# Substitutions in a minibinder against an AIG1-type G domain-containing protein

The starting design is a 68-residue minibinder that rests its first and third helices against an AIG1-type G domain-containing protein from Percomorphaceae. All structures and binding outcomes described here are computational predictions, with no assay behind them.

Target sequence: MATDGETTNQWKTTVIISSSIQNHESCRILSTQQHRIRFSDRITSGAFIFPLSGTAFLFVELQELAENSEELELMDRIKNFVEIHRNCFLLLFAPLNEPKELQTLKVIQNRFFGSNLKILTVRNYAEMVKGMLMIVKATSKPHMDSIRDRNASG

Starting design: NDNSDMSEKDKALLFKMQFLFLRMVKDGKKVRKTAKKFKKIVERLIKKNKNPPKAATNFLEFLNKLLQ

Backbone model:
Amino acid sequence: MATDGETTNQWKTTVIISSSIQNHESCRILSTQQHRIRFSDRITSGAFIFPLSGTAFLFVELQELAENSEELELMDRIKNFVEIHRNCFLLLFAPLNEPKELQTLKVIQNRFFGSNLKILTVRNYAEMVKGMLMIVKATSKPHMDSIRDRNASG
Amino acid sequence: NDNSDMSEKDKALLFKMQFLFLRMVKDGKKVRKTAKKFKKIVERLIKKNKNPPKAATNFLEFLNKLLQ
């Protein structure tokens, strides 16, 4: 045990990812960082569930709002997601950081005001994965994660 | 679905604090000092209102977990 700051000290967790996005770049990034990935077709399309922290994320690309029917379907998907998950986040993919992205953010904030939904914008897939993991790690109990992350500590 | 008595100004403040704070956490910024500051503001907003929205109590819970 020459140093504890190298690969053996990396925090690791488990994430359940919707099968609808199993080919998404974020899955490859999570796998490269050696997090345990499981896919499910029984969770909301576009969802990432972190069971050890009780945290859920719904990934949304703003191009999904190109049509009125897609916008309505998105709002219904967010509604159902919020009803299922007490600690839930919406990850808005906003790579250009343009005024229309801010408008969409405000529409969603207004529609889901008062709910458990927390909203975060991300500009690329690396930022998306880092953001999810930073939030999950920040709210995780150390003793719970230490038990589940035996490989990281052990 | 909003049965809160919170003013539109206070709702906007709550959303702004939450959005900014989550961005700081996502970016790996040092957040403890800001979390303590935001906690005091959110507690005042909750106390000020008879029926505070779940968004306020949920954000306070998030801040408390982070500060533990």
């Amino acid at each position: 045990m020459a140093t504890d700051g190298e690969t053996t000290n990396q925090w690791k967790t488990t994430v359940i990812i919707s099968s609808s996005i199993q080919n998404h770049e974020s899955c490859r990034i999570l796998s490269t960082q050696q997090h345990r990935i499981r896919f499910s077709d029984r969770i909301t399309s576009g969802a990432f569930i972190f069971p050890l922290s009780g945290t859920a994320f719904l990934f949304v690309e703003l191009q999904e709002l190109a049509e009125n029917s897609e916008e309505l379907e998105l709002m219904d998907r967010i509604k159902n997601f919020v009803e299922i998950h007490r600690n839930c986040f919406l990850l808005l993919f906003a790579p250009l950081n343009e005024p229309k992205e801010l408008q969409t953010l405000k529409v969603i904030q207004n529609r889901f005001f008062g709910s458990n939904l927390k909203i975060l914008t991300v500009r690329n897939y690396a930022e998306m994965v880092k953001g999810m993991l930073m939030i999950v790690k920040a709210t995780s109990k150390p003793h719970m994660d230490s038990i589940r992350d035996r490989n990281a500590s052990g | 679905n909003d049965n809160s008595d919170m003013s539109e100004k206070d709702k906007a403040l709550l959303f702004k604090m939450q959005f900014l704070f989550l961005r700081m956490v996502k970016d790996g910024k040092k957040v403890r000092k800001t979390a303590k500051k935001f906690k005091k503001i959110v507690e005042r907003l909750i106390k000020k209102n008879k029926n505070p929205p779940k968004a306020a109590t949920n954000f306070l819970e998030f801040l408390n977990k982070l500060l533990q």

On helix 1, binder K11 and F15 meet target F113, Q18 lies against target K118, and L22 and V25 cover a hydrophobic patch formed by target F89, M134 and I135. Binder K26 forms a salt bridge with target E127. From a loop, binder P53 also reaches F113, while helix 3 runs past target G114 and N116 and sets F62 against the hydrophobic patch. Throughout, residues numbered up to 68 are the binder's, and higher numbers are the target's.

## K54S

Serine replaces K54, a helix 3 lysine that grazes target G114, S115 and N116. Predicted binding is weaker than for the starting design. S54 hydrogen bonds to the G114 backbone, but binder N58 loses its hydrogen bond to target K118, which may outweigh the new contact.

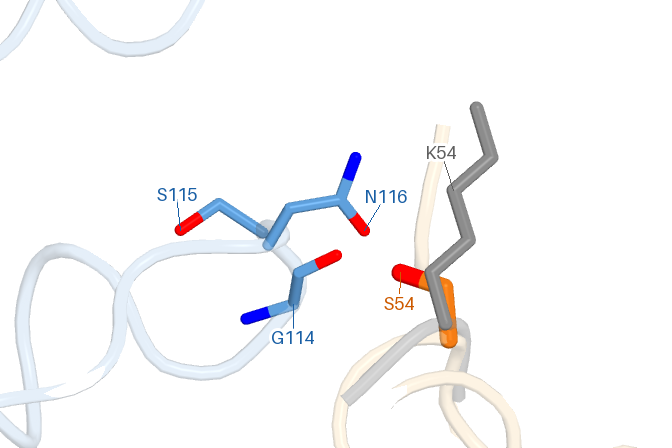
K54S beside target G114, S115 and N116, with the old side chain gray, the new one orange and target residues blue. Throughout, dashed lines are the polar contacts of just the one model drawn; only those that persist from model to model count as bonds in the text.

## K54T

The same lysine, at the edge of the target loop, becomes threonine. This too is a predicted loss. T54 only brushes G114 and N116, and the bond between N58 and K118 again disappears, suggesting that lysine helps position helix 3 in a way these short hydroxyl side chains do not.

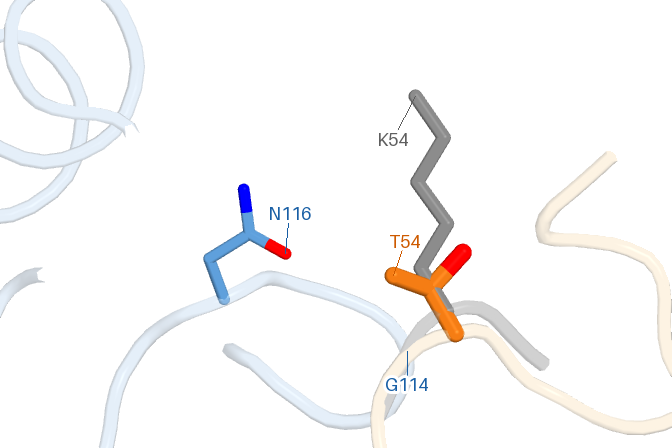
K54T with target G114 and N116.

## F15N+V25E

Two helix 1 residues change together: F15, which lies against target Q109 and F113, and V25, which contacts M134 and I135. Predicted affinity falls sharply, and the binder cannot be placed reliably. Polar groups probably suit these largely nonpolar contacts poorly, although the two effects cannot be separated.

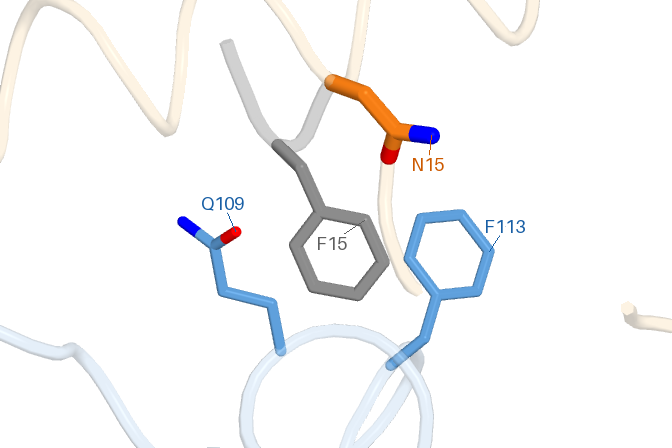
F15N with target Q109 and F113.

## L66V

In helix 3, L66 makes only glancing contact with target A138 and is shortened to valine. The predicted gain is large, and this mutant becomes the best design so far. V66 itself merely skims A138 and T139, but binder L14 now meets F113, E61 forms a salt bridge with R86, and F62 reaches K118. The smaller residue may let the helices settle more closely onto the target.

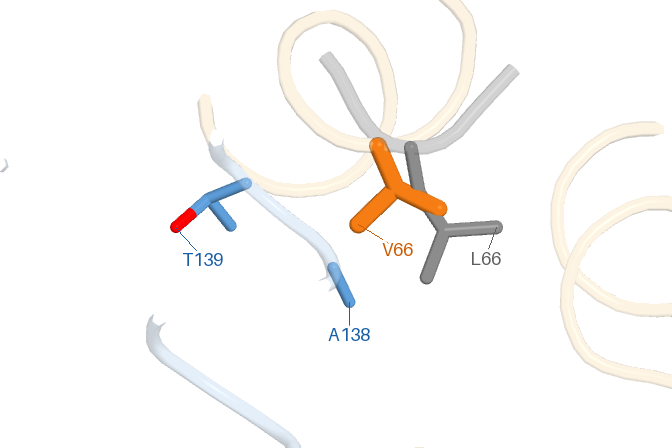
L66V near target A138 and T139.

## N58S

With V66 in place, serine replaces N58, which rests on target N116 and hydrogen bonds to K118. Predicted affinity rises, and the substitution is carried forward. S58 keeps the N116 contact, while binder Q18 and the A55 backbone gain hydrogen bonds to the backbones of I119 and F113, respectively. Although L22 loses contact with K118, a compact residue here plausibly allows a closer approach to the target's main chain.

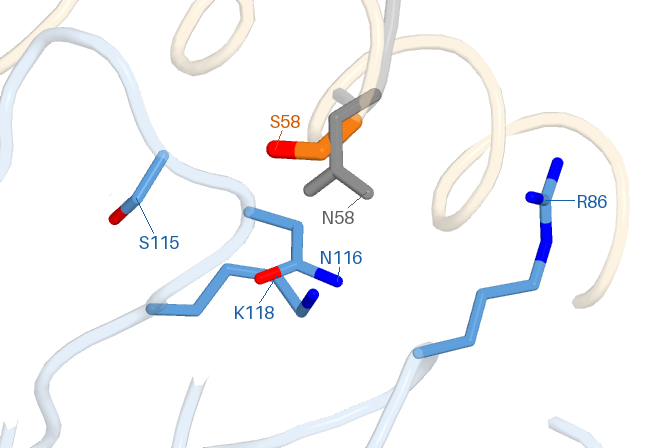
N58S among target R86, S115, N116 and K118.

## S58E

The new serine against target N116 is exchanged for glutamate. The mutant is far inferior by the score. E58 still contacts N116, but both hydrogen bonds gained with serine vanish, as does the contact of binder F19 with L105. A longer, charged side chain probably fits poorly here, consistent with serine outranking asparagine as well.

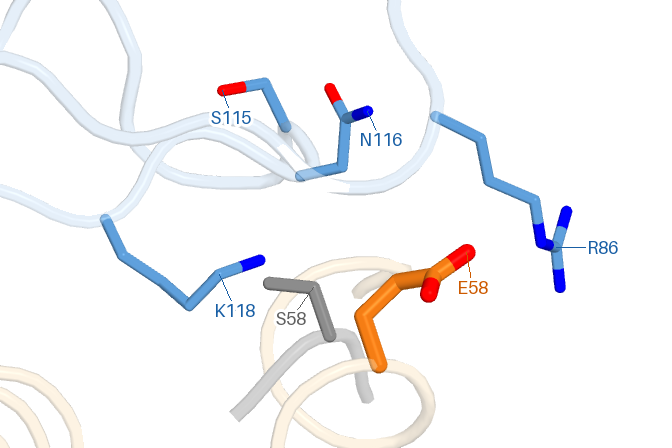
S58E among target R86, S115, N116 and K118.

## P53W

Tryptophan takes the place of P53, the loop residue lying on target F113. Predicted binding is much weaker. W53 touches F113 and G114, and some contacts form elsewhere, but L14 leaves F113, K54 leaves S115 and Q18 loses its bond to I119. The bulky ring, or the loss of proline's rigidity, may shift the binder on the target loop.

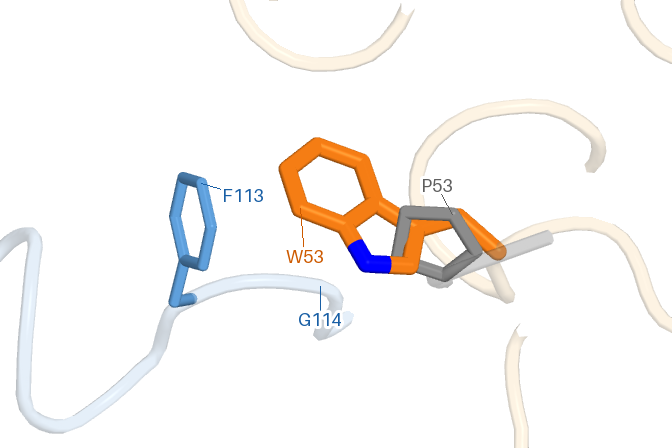
P53W with target F113 and G114.

## F15L

F15, against target Q109 and F113, now changes alone to leucine. Predicted affinity is essentially unchanged, and phenylalanine is retained. L15 keeps both partners, while elsewhere K26 pairs with E127 and Q18 loses its bond to I119. Hydrophobic bulk appears sufficient at this position, even without an aromatic ring.

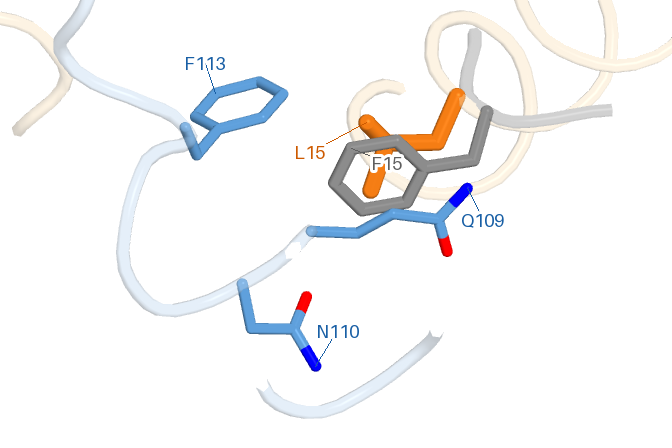
F15L with target Q109, N110 and F113.

## L20D+A55S

L20 in helix 1 has no persistent target contact, whereas A55 in helix 3 touches F113 and makes main-chain hydrogen bonds with F113 and S115. Changing them to aspartate and serine has a neutral predicted effect, and neither is kept. D20 likewise finds no lasting partner, and S55 bonds to the same two target residues, which may explain the tolerance.

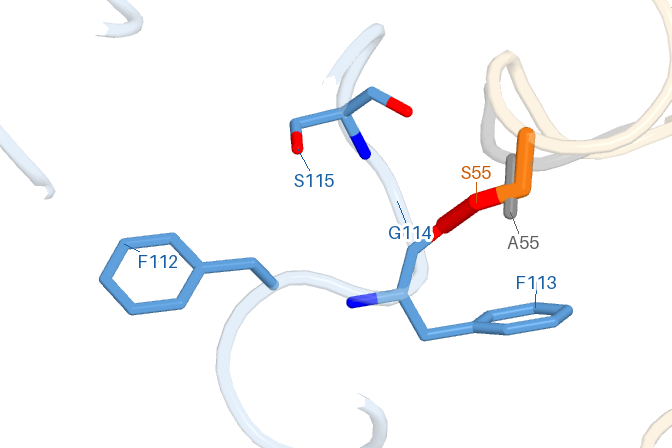
A55S beside target F112, F113, G114 and S115.

## K11I

Isoleucine replaces K11, which leans on target F113 from helix 1. The predicted effect is negative. I11 still touches F113, but that residue loses its contact with L14 and its hydrogen bond with A55, and Q18 no longer bonds to I119. Lysine's flexible chain may fit around the ring better than a branched one.

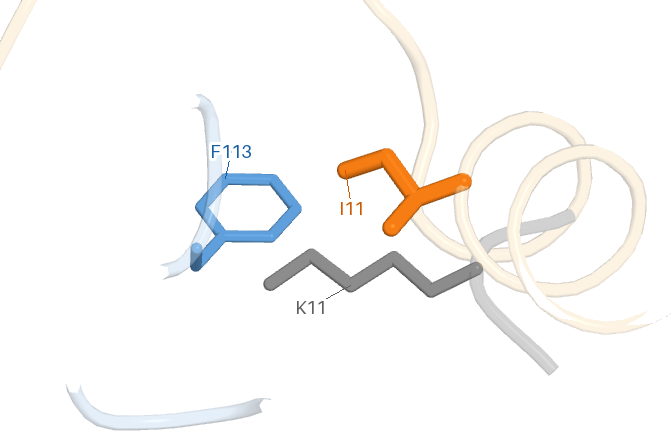
K11I with target F113.

## V25P+A55S

Proline replaces V25, which sits on target M134 and I135, and serine again replaces A55 beside F113 and S115. A large predicted loss follows, with no dependable binding arrangement. Proline lacks the amide hydrogen used in helical bonding, so distortion of helix 1 is one possible cause.

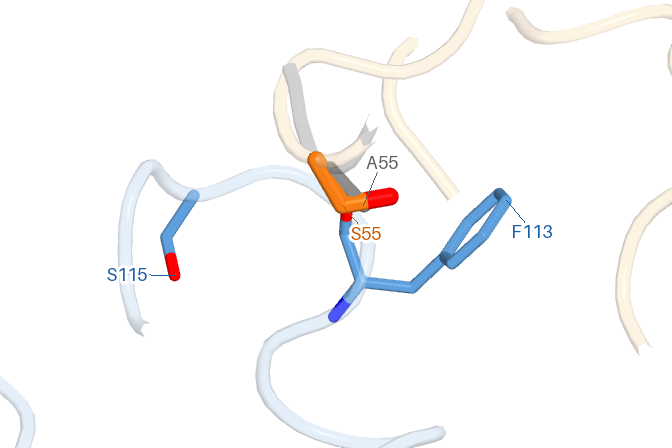
A55S with target F113 and S115, with the mutant laid onto the earlier design's pose.

## A55S

Here A55, bonded through its backbone to target F113 and S115, becomes serine with no accompanying change. Predicted binding holds steady, and alanine stays. S55 preserves the packing against F113 and hydrogen bonds to both backbones. Either small residue seems to fit, which points to V25P as the source of the preceding loss.

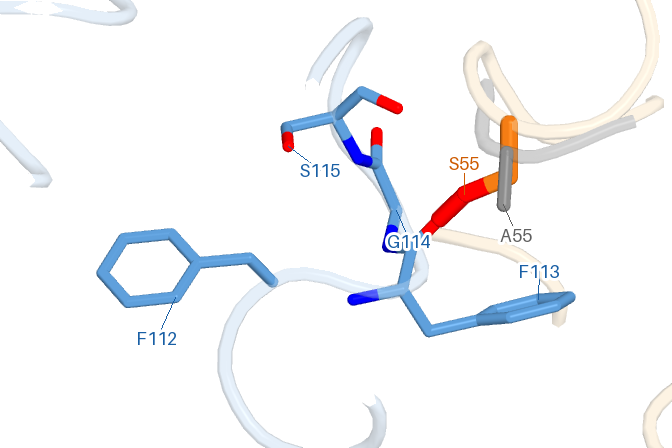
A55S alongside target F112, F113, G114 and S115.

## F62N

F62 extends from helix 3 to target F89, K118, I135 and T139, and is changed to asparagine. Predicted affinity falls steeply. The mutant has no well-defined placement on the target, probably because a small polar amide cannot cover the hydrophobic surface that the phenyl ring occupies.

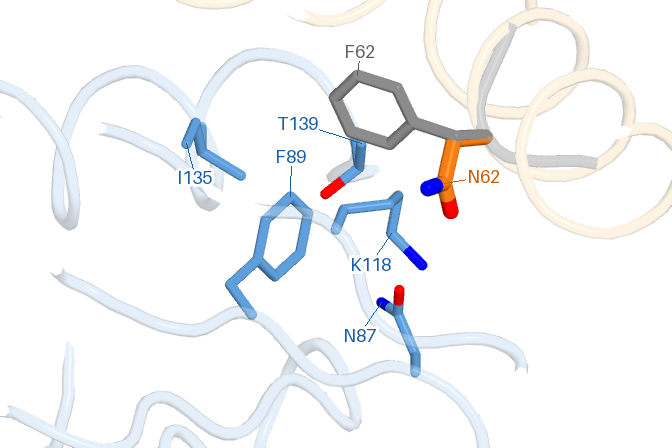
F62N with target N87, F89, K118, I135 and T139, with the mutant laid onto the earlier design's pose.

## F19S+R23A

Two helix 1 side chains shrink: F19, which contacts target L105, and R23, which grazes L120. Predicted binding is stronger, making this the best design so far. S19 and A23 only brush Q109 and L120, respectively, while K26 gains contact with L120 and V66 loses contact with A138. Removing bulk may help helix 1 seat itself, but neither substitution can be credited alone.

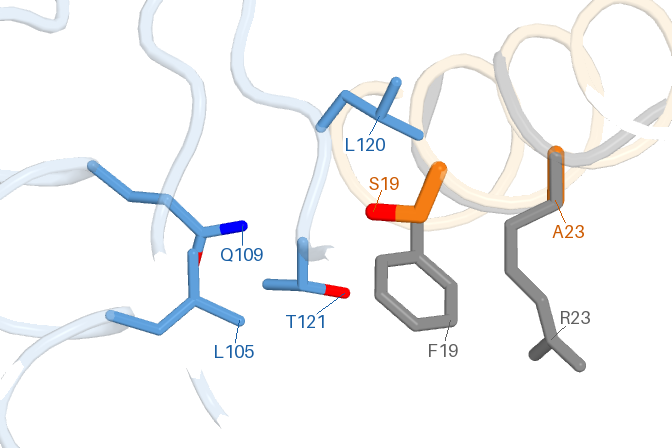
F19S+R23A with target L105, Q109, L120 and T121.

## F62W

On this new background, the phenylalanine contacting target F89, K118, I135 and T139 is enlarged to tryptophan. The predicted effect is strongly negative. W62 keeps those partners and adds a hydrogen bond to T139, yet Q18 loses its bond to I119, L22 leaves L120 and K65 leaves T139. The larger ring may push neighboring residues away from the target.

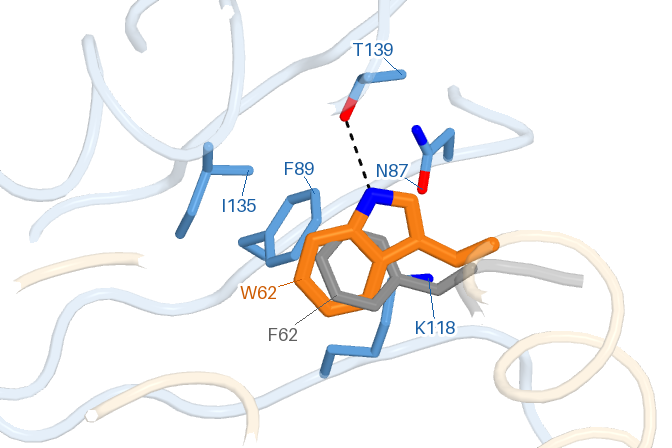
F62W among target N87, F89, K118, I135 and T139.

## E61I

Isoleucine replaces E61, the helix 3 glutamate paired with target R86. The mutant is about level with the best design so far by the score and is not adopted. I61 has no persistent target contact, suggesting that the salt bridge contributes little net stability.

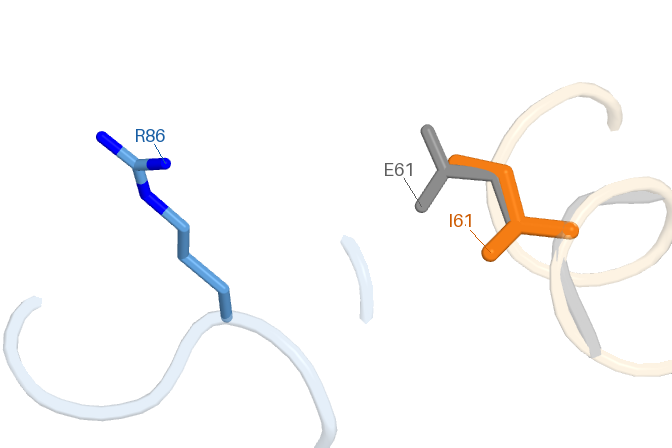
E61I with target R86.

## The combined design: F19S+R23A+N58S+L66V

The best design overall carries these four substitutions. Its interface is modelled with confidence, and its predicted binding is far stronger than that of the starting design.

Final design: NDNSDMSEKDKALLFKMQSLFLAMVKDGKKVRKTAKKFKKIVERLIKKNKNPPKAATSFLEFLNKVLQ

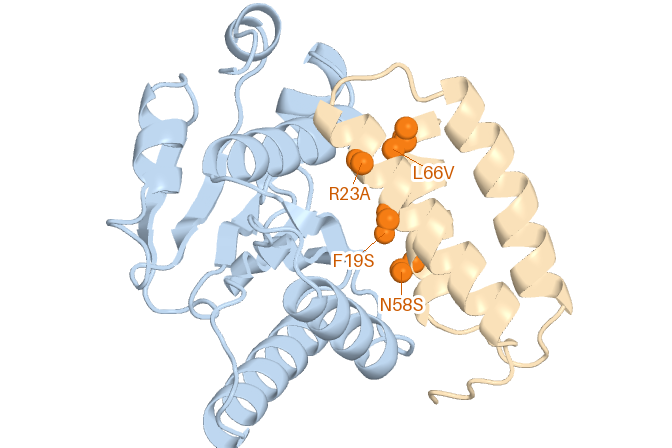
The whole final complex, with the target pale blue, the binder pale orange and side chains that differ from the start as orange spheres.

The predictions favor a binder that covers two nonpolar sites. Target F113 is surrounded by binder M6, K11, L14, F15, P53 and A55, with leucine acceptable at 15 and serine at 55. The patch of target F89, M134 and I135 takes binder L22, V25 and F62, and phenylalanine at 62 is much preferred to either asparagine or tryptophan.

Hydrogen bonds from binder Q18, A55 and S58 to the target backbone complete the fit, which appears to benefit from smaller side chains: serine at 58, valine at 66, and serine and alanine together at 19 and 23. Binder K26 and E61 pair with target E127 and R86, though the latter bridge seems dispensable. The predictions favor keeping lysine at 11 and 54, and avoiding tryptophan at 53, glutamate at 58, proline at 25, and polar residues at 15 and 25 together.